Student: The target is a methionine--tRNA ligase from the Microgenomates group, possibly just one domain of it: MKKDPITFDQFTALDIRVGYIVDCQRVEGSEKLLLSTVDLGADYGTVTILSGIGPWFGPADLKGKKTAFLANLAPRPMMGHISQGMMLLVDAEDDTGKPLIMDLPSDSIPGQILR

The starting binder is an antibody Fv, with heavy (HC) and light (LC) chains each numbered sequentially: VH: QVQLQESGAELVRPGASVKLSCKASGYTFTSGGMNWVKQRPGQGLEWIGNIFPVISFANYNQKFKDKATLTVDKSSNTAYIQLSSPTSEDSAVYYCTRLYNKIIYWGQGTTLTVSA VL: DIQLTQSPALMSASPGEKVTMTCSASSSLEVVYWYQQKPRSSPKPWIYLTSNLASGVPARFSGSGSGTSYSLTISSMEAEDAATYYCQQPEDAPWTFGGGTKLELK

Computed backbone of the complex, before any changes:
């Protein structure tokens, strides 16, 4: 269950930051995938991110949320779209698979670094 | 209506680089990715890779990483595949394809013949 | 990579017989796509999103499945159905195709 140790340099290679979900839609033909348009601050701008949380969440549950994202994940194509990062989620404790979306402090700003 | 129009058949000598094209119409070119698929005579279908024009980002099947280069020209809504150092193994039909709004659209295919 | 294994590789059917071929995925998928290809012809989109018939596909064709197991069924074989059928997943890169099922008229 525990993962192997990593170095501090390995951790600092991750660009984890506050993102604001400007818009969200379902990926047509997929019940799993939500496509979010995410403001990741000035340097990344607005990117698209795919998340496999569609069975439990709809677009209205995500639009307008601020949560944590891994911004520098290599882009990954999924169902004809490109994912330019990853939403960080609290994983399910059981076989239901429903994740939890983290809330961030209200004064957090898109693009702020998590460290 | 979505249309993918591929360039005409090519006959090339071994080693002579070749570039095939796929002109897209009927949708916003930058709204998704363009895929390339190879089929040798009498054989199955192999995905070569795709390219996303919005960020000019290409993914390759590892088998084709040193063979194919995918590019786009957003001003002409055209995707390209360039094949380096062609051999007889590269003789095949090359298709451009695109998943758009649940449908996978296909070009008519371009036959490449690499002369022996 | 997600491998797709089609079974059987080769089969025969007489006119009127029910035909079923399978496509197994090495990991769970949401959907598969199917293509029909005849000799000297381009592959034709046949079934999209597992169960929807492409334009012009006869109603005797159907697709079903979920997870790692998918199938294409012809309720009553006709001579024109002799072809090679490929399954394909577009969910993750690399896109992968099955090796094909060649269906011959008996």
């Amino acid at each position: 269950m525990k993962k192997d140790p990593i170095t501090f340099d390995q951790f600092t290679a991750l660009d984890i930051r506050v993102g604001y979900i400007v818009d969200c839609q379902r990926v047509e033909g997929s019940e799993k995938l939500l496509l979010s348009t995410v403001d990741l601050g000035a340097d990344y701008g607005t990117v698209t991110i795919l998340s496999g949380i569609g069975p439990w969440f709809g677009p209205a549950d995500l639009k307008g949320k601020k949560t944590a994202f891994l911004a520098n994940l290599a882009p990954r194509p999924m169902m004809g779209h490109i994912s330019q990062g990853m939403m960080l989620l609290v994983d399910a404790e059981d076989d239901t698979g429903k994740p939890l979306i983290m809330d961030l402090p209200s004064d957090s700003i898109p693009g702020q670094i998590l460290r | 209506q979505v249309q993918l129009q591929e360039s005409g058949a090519e006959l090339v000598r071994p080693g002579a680089s070749v570039k095939l094209s796929c002109k897209a119409s009927g949708y916003t070119f930058t709204s998704g990715g363009m895929n390339w698929v190879k089929q040798r005579p009498g054989q199955g279908l192999e995905w070569i890779g795709n390219i996303f024009p919005v960020i000019s980002f290409a993914n390759y099947n590892q088998k084709f990483k040193d063979k194919a280069t995918l590019t786009v020209d957003k001003s002409s809504n055209t995707a390209y595949i360039q094949l380096s150092s062609p051999t007889s193994e590269d003789s095949a039909v090359y298709y451009c394809t695109r998943l758009y709004n649940k449908i996978i659209y296909w070009g008519q295919g371009t036959t490449l013949t690499v002369s022996a | 990579d997600i491998q797709l294994t089609q079974s059987p590789a080769l089969m025969s059917a007489s006119p009127g017989e029910k035909v079923t071929m399978t496509c197994s995925a090495s990991s769970s998928l949401e959907v598969v796509y199917w293509y029909q290809q005849k000799p000297r012809s381009s592959p034709k989109p046949w079934i999209y999103l597992t169960s929807n018939l492409a334009s012009g596909v006869p109603a005797r064709f159907s697709g079903s499945g979920s997870g790692t197991s998918y199938s294409l069924t012809i309720s009553s074989m006709e001579a024109e159905d002799a072809a090679t059928y490929y399954c394909q997943q577009p969910e993750d890169a690399p896109w992968t195709f099955g090796g094909g099922t060649k269906l011959e008229l008996k």

Where do they meet?

Tutor: At two stretches of the target: a polar loop from Glu28 to Lys32, and a largely nonpolar run of strand and loop from Pro75 to Gln84. All structures and changes in binding here are computed, with none measured.

Student: The first variant is LC P90A. What does the proline touch?

Tutor: LC Pro90, in CDR-L3, makes a backbone-to-backbone hydrogen bond with the target's Met79. With alanine, the design is far less likely to bind, by the model, and has no reliable pose. Proline restricts the backbone, so its ring may hold the loop in shape for that bond.

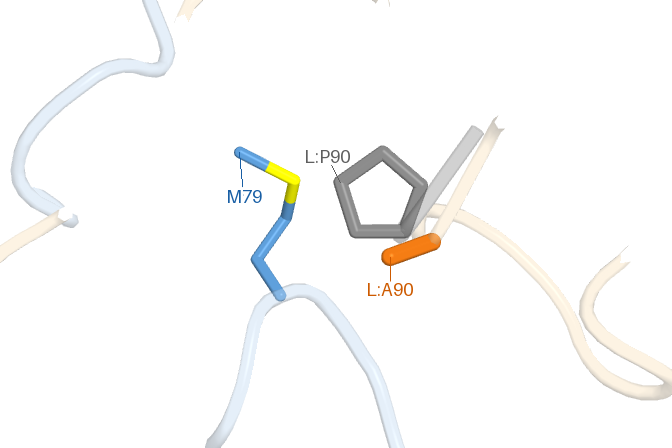
LC P90A beside the target's Met79, with the old side chain gray, the new one orange and the target blue. Dashes in these pictures mark polar contacts in a single prediction; the text counts only contacts that most of the models share.

Student: What about LC P90L together with HC L99A?

Tutor: Besides that same proline, this replaces HC Leu99, which rests on the target's Met79 and Gly80. The variant ranks far lower, with no trustworthy placement. Both mutations could unsettle the hold on Met79, but their shares can't be separated.

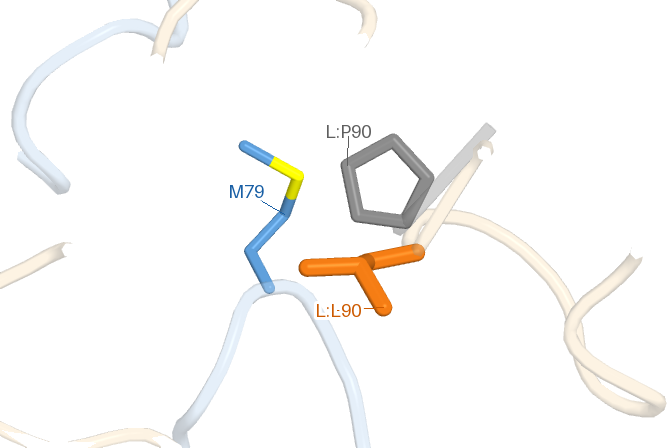
LC P90L next to the target's Met79.

Student: And LC E30S with LC D92M?

Tutor: LC Glu30 hydrogen-bonds to the target's Ser30 and the backbone of Glu31 and Lys32, and lies against Ser30 and Lys32. LC Asp92 forms a salt bridge with the target's Arg76. The pair is expected to reduce affinity sharply, and the model settles on no pose. Serine may be too short to reach the loop, and methionine cannot pair with a charge; either could matter.

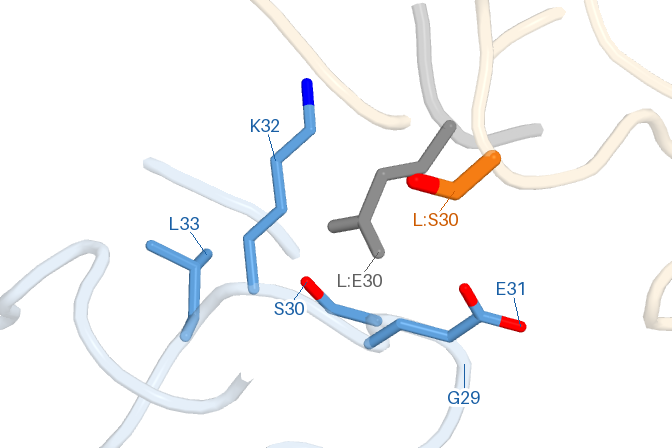
LC E30S and the target loop from Gly29 to Leu33.

Student: How does HC I55Y fare with LC S28D?

Tutor: HC Ile55, in CDR-H2, sits against the target's Pro75 and Gln84, while LC Ser28 has no lasting contact. This variant comes out far behind in the prediction, its position uncertain. Tyrosine may be too bulky, though the added negative charge could also contribute.

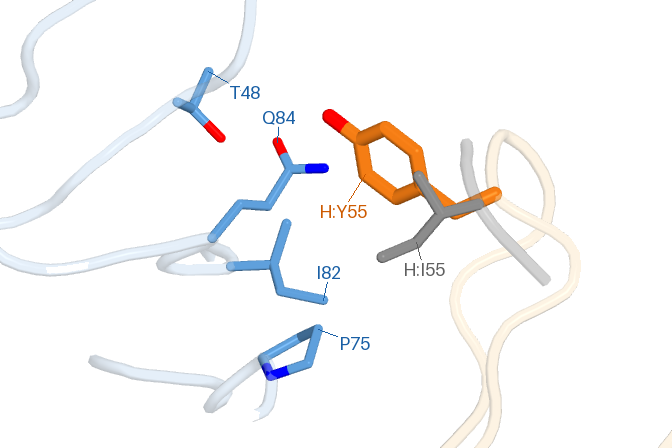
HC I55Y among the target's Thr48, Pro75, Ile82 and Gln84.

Student: What happens with LC L49E?

Tutor: LC Leu49, in CDR-L2, covers the target's Gly29. The mutation is predicted to be strongly deleterious, leaving no dependable pose. Glycine exposes its backbone to close packing, and leucine's size and nonpolar surface probably suit that better than a carboxylate does.

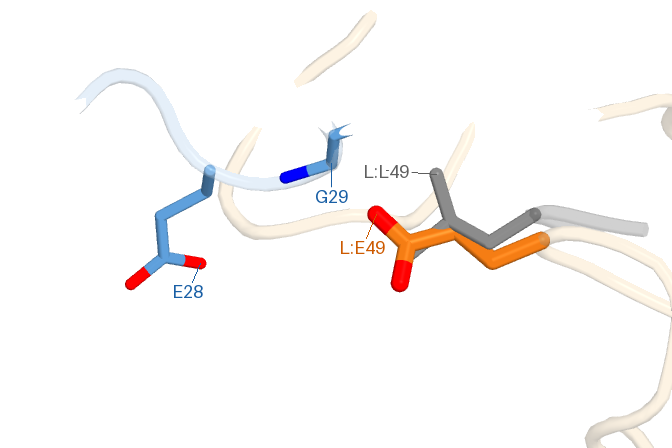
LC L49E near the target's Glu28 and Gly29.

Student: Next come HC F57W and HC N101K.

Tutor: HC Phe57 contacts the target's Pro75, and HC Asn101 only grazes Glu28. Together the mutations are expected to enhance affinity, and this becomes the running best. Trp57 spans the target's Pro75, Pro77 and Ile82, and Lys101 lies against Glu28, although HC Asn59 loses touch with Pro77. A broader ring plausibly covers the nonpolar patch better, and a positive charge suits glutamate, but neither mutation is tested alone.

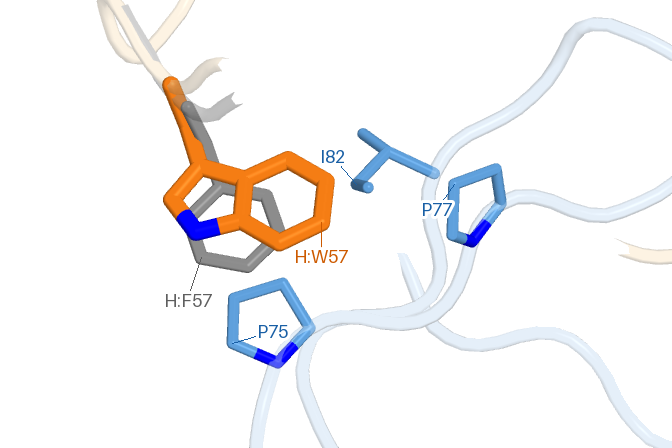
HC F57W with the target's Pro75, Pro77 and Ile82.

Student: With those two carried forward, what does LC A93E do?

Tutor: LC Ala93 nestles against the target's Pro77. Glutamate ranks much lower than the running best. It still touches Pro77, so the contacts don't explain the drop; placing a charge against a nonpolar ring may be costly.

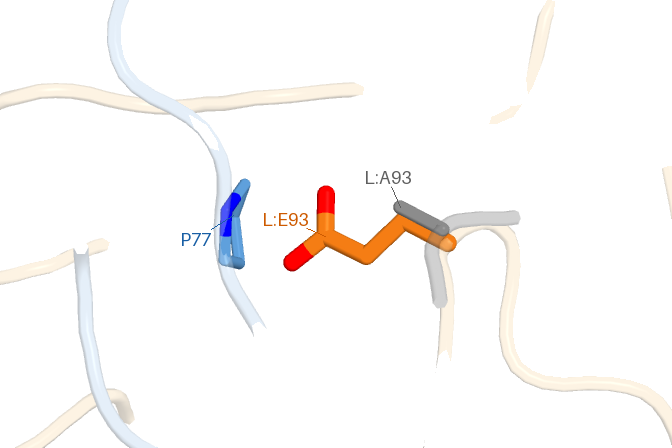
LC A93E beside the target's Pro77.

Student: And LC P90I?

Tutor: It replaces the proline whose backbone bonds to the target's Met79, and the prediction puts it far behind. Isoleucine keeps that bond and adds packing on Met79, and HC Asn59 regains Pro77. However, HC Phe52 loses the target's Gly80, HC Ile55 loses Gln84, and HC Leu99 loses Met79. The local gain seems to displace the heavy chain.

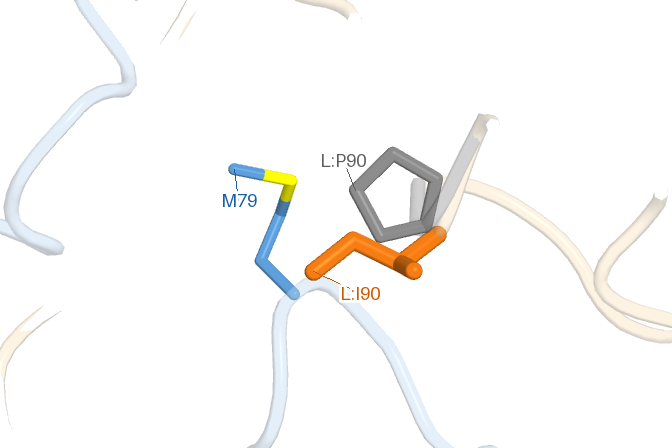
LC P90I against the target's Met79.

Student: What of HC K102Q with LC D92E?

Tutor: HC Lys102 now just brushes the target's Glu28, and LC Asp92 has its salt bridge to Arg76. By the model, this variant is less likely to bind. Gln102 packs against Glu28, while Glu92 loses the bridge and only skims Pro77. Keeping the charge doesn't preserve the pairing here, though losing the lysine may also count.

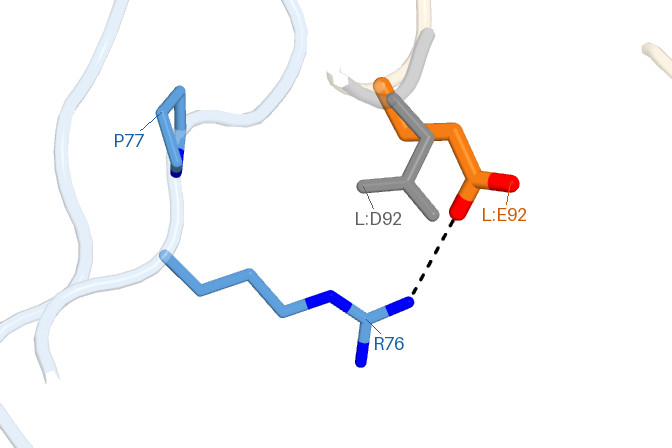
LC D92E near the target's Arg76 and Pro77.

Student: Suppose we combine HC I55F and LC A93G.

Tutor: In the running best, HC Ile55 meets the target's Gln84 and LC Ala93 meets Pro77. The combination is predicted to be deleterious. Gly93 makes a backbone hydrogen bond with Pro77, but Phe55 hardly reaches Gln84, and HC Trp57 comes off Pro77. The lost packing may outweigh the new bond, and either mutation could be responsible.

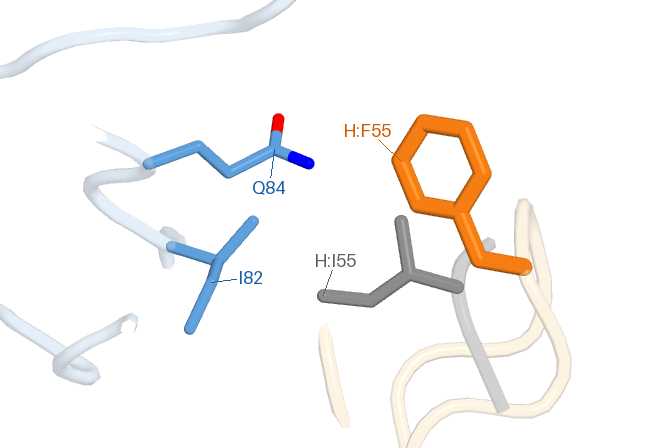
HC I55F with the target's Ile82 and Gln84.

Student: How about HC F52Y?

Tutor: HC Phe52 lies across the target's Pro77, Gly80, His81 and Ile82. Tyrosine is predicted to be neutral, so phenylalanine stays. The ring keeps those contacts and adds a hydrogen bond to the His81 backbone, which may only repay the cost of taking the hydroxyl out of water.

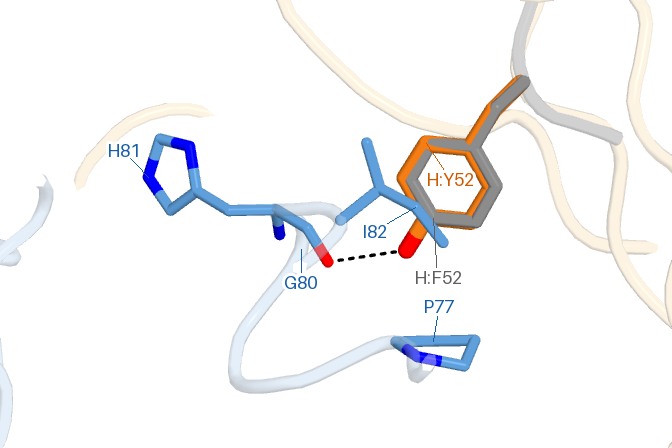
HC F52Y among the target's Pro77, Gly80, His81 and Ile82.

Student: And HC F52I?

Tutor: That swaps the same ring for a branched side chain. Expected affinity falls steeply, and no convincing pose emerges. Since tyrosine is tolerated, the site probably needs a flat aromatic face as well as nonpolar character.

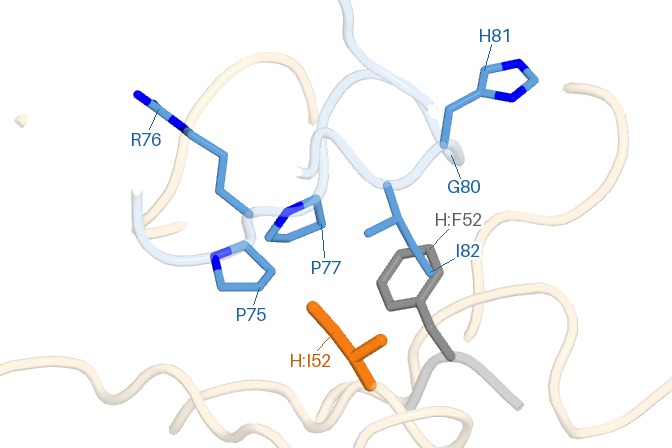
HC F52I with the target's Pro75 to Pro77 and Gly80 to Ile82.

Student: What does HC L99F give?

Tutor: HC Leu99, in CDR-H3, rests on the target's Met79 and Gly80. Phenylalanine ranks lower. It retains both contacts, and LC Glu30 adds packing on the target's Glu31, but HC Phe52 loses Gly80, HC Ile55 loses Gln84, and HC Lys101 loses Glu28. The larger ring may push its neighbours off the target.

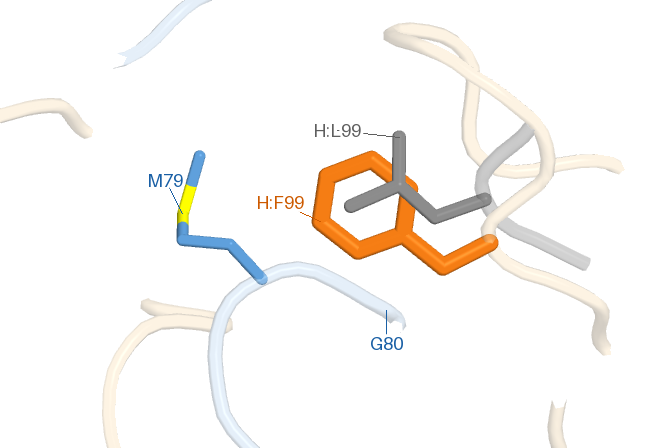
HC L99F beside the target's Met79 and Gly80.

Student: Then LC L49Y?

Tutor: This replaces the leucine over the target's Gly29. The variant is much less likely to bind, by the model, which cannot place it with confidence. With glutamate also far behind, the spot appears to prefer a moderately sized aliphatic side chain.

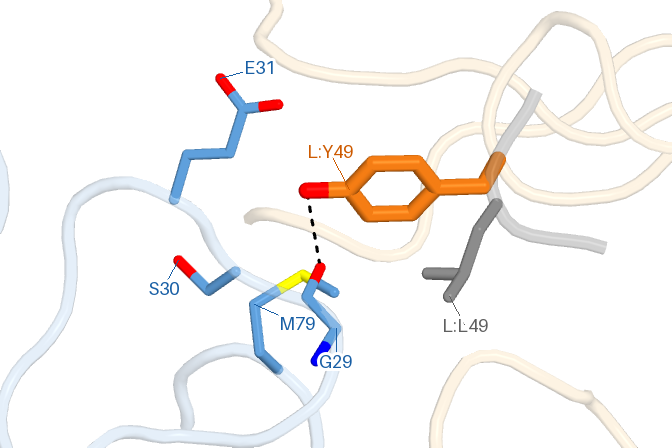
LC L49Y near the target's Gly29, Ser30, Glu31 and Met79.

Student: What about LC P94Q?

Tutor: LC Pro94, in CDR-L3, makes no consistent contact with the target. Glutamine comes out ahead in the prediction and joins the running best. It has no stable contact either, but HC Gly33 gains a backbone hydrogen bond with the target's Gly80, and HC Ile55 reaches Ile82. The effect looks indirect: freeing the loop here may let the chains seat better.

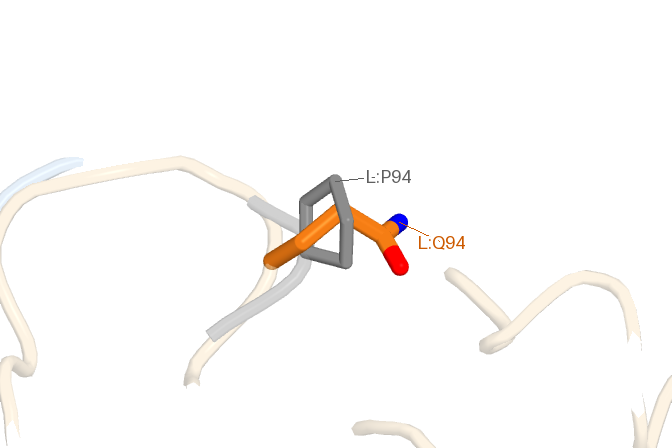
LC P94Q, with no target residue near enough to be drawn.

Student: On that background, how does LC P90F do?

Tutor: LC Pro90 still bonds to the backbone of the target's Met79. Phenylalanine is expected to reduce affinity. It keeps the bond and packs on Met79, while LC Val31 gains Gly29 and LC Glu91 gains a backbone bond to Met79. Yet HC Gly33 loses its bond to Gly80, HC Phe52 loses His81, and HC Leu99 loses Met79. As with isoleucine, the light chain seems to gain at the heavy chain's expense.

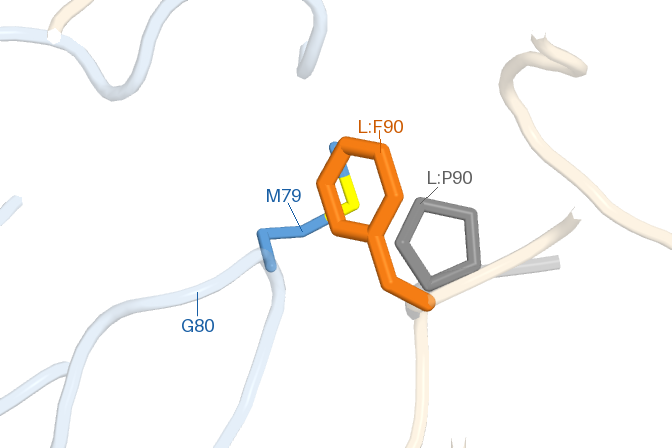
LC P90F with the target's Met79 and Gly80.

Student: Which design is best overall?

Tutor: The one carrying HC F57W, HC N101K and LC P94Q. It ranks far higher than the start, with moderate confidence in its predicted interface. Its sequence is: VH: QVQLQESGAELVRPGASVKLSCKASGYTFTSGGMNWVKQRPGQGLEWIGNIFPVISWANYNQKFKDKATLTVDKSSNTAYIQLSSPTSEDSAVYYCTRLYKKIIYWGQGTTLTVSA VL: DIQLTQSPALMSASPGEKVTMTCSASSSLEVVYWYQQKPRSSPKPWIYLTSNLASGVPARFSGSGSGTSYSLTISSMEAEDAATYYCQQPEDAQWTFGGGTKLELK

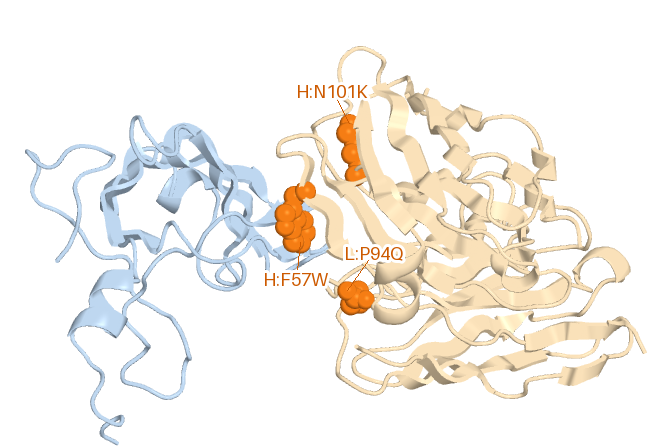
The final complex, with the target pale blue, the binder pale orange and the side chains changed from the start as orange spheres.

Student: So what does this target want from a binder?

Tutor: The predictions favor close nonpolar cover of the target's Pro75 to Ile82: an aromatic ring at HC 52, isoleucine at HC 55, leucine at HC 99 and a small alanine at LC 93. Tryptophan at HC 57 and lysine at HC 101, facing the target's Glu28, are favored as a pair.

The target's Met79 and Gly80 offer backbone hydrogen bonds to LC Pro90 and HC Gly33. Every variant replacing LC Pro90 falls behind, whereas glutamine is preferred to proline at LC 94.

On the target's polar loop, the predictions favor leucine at LC 49 over Gly29. The best design also has LC Glu30 bonding to Ser30 and the Glu31 backbone, and LC Glu91 paired with Lys32. It retains LC Asp92, though without the earlier bridge to Arg76.

They argue against glutamate at LC 49 or LC 93, losing the ring at HC 52, and extra bulk at LC 49, LC 90 or HC 99. A new contact appears to be worth little if it costs the packing around it.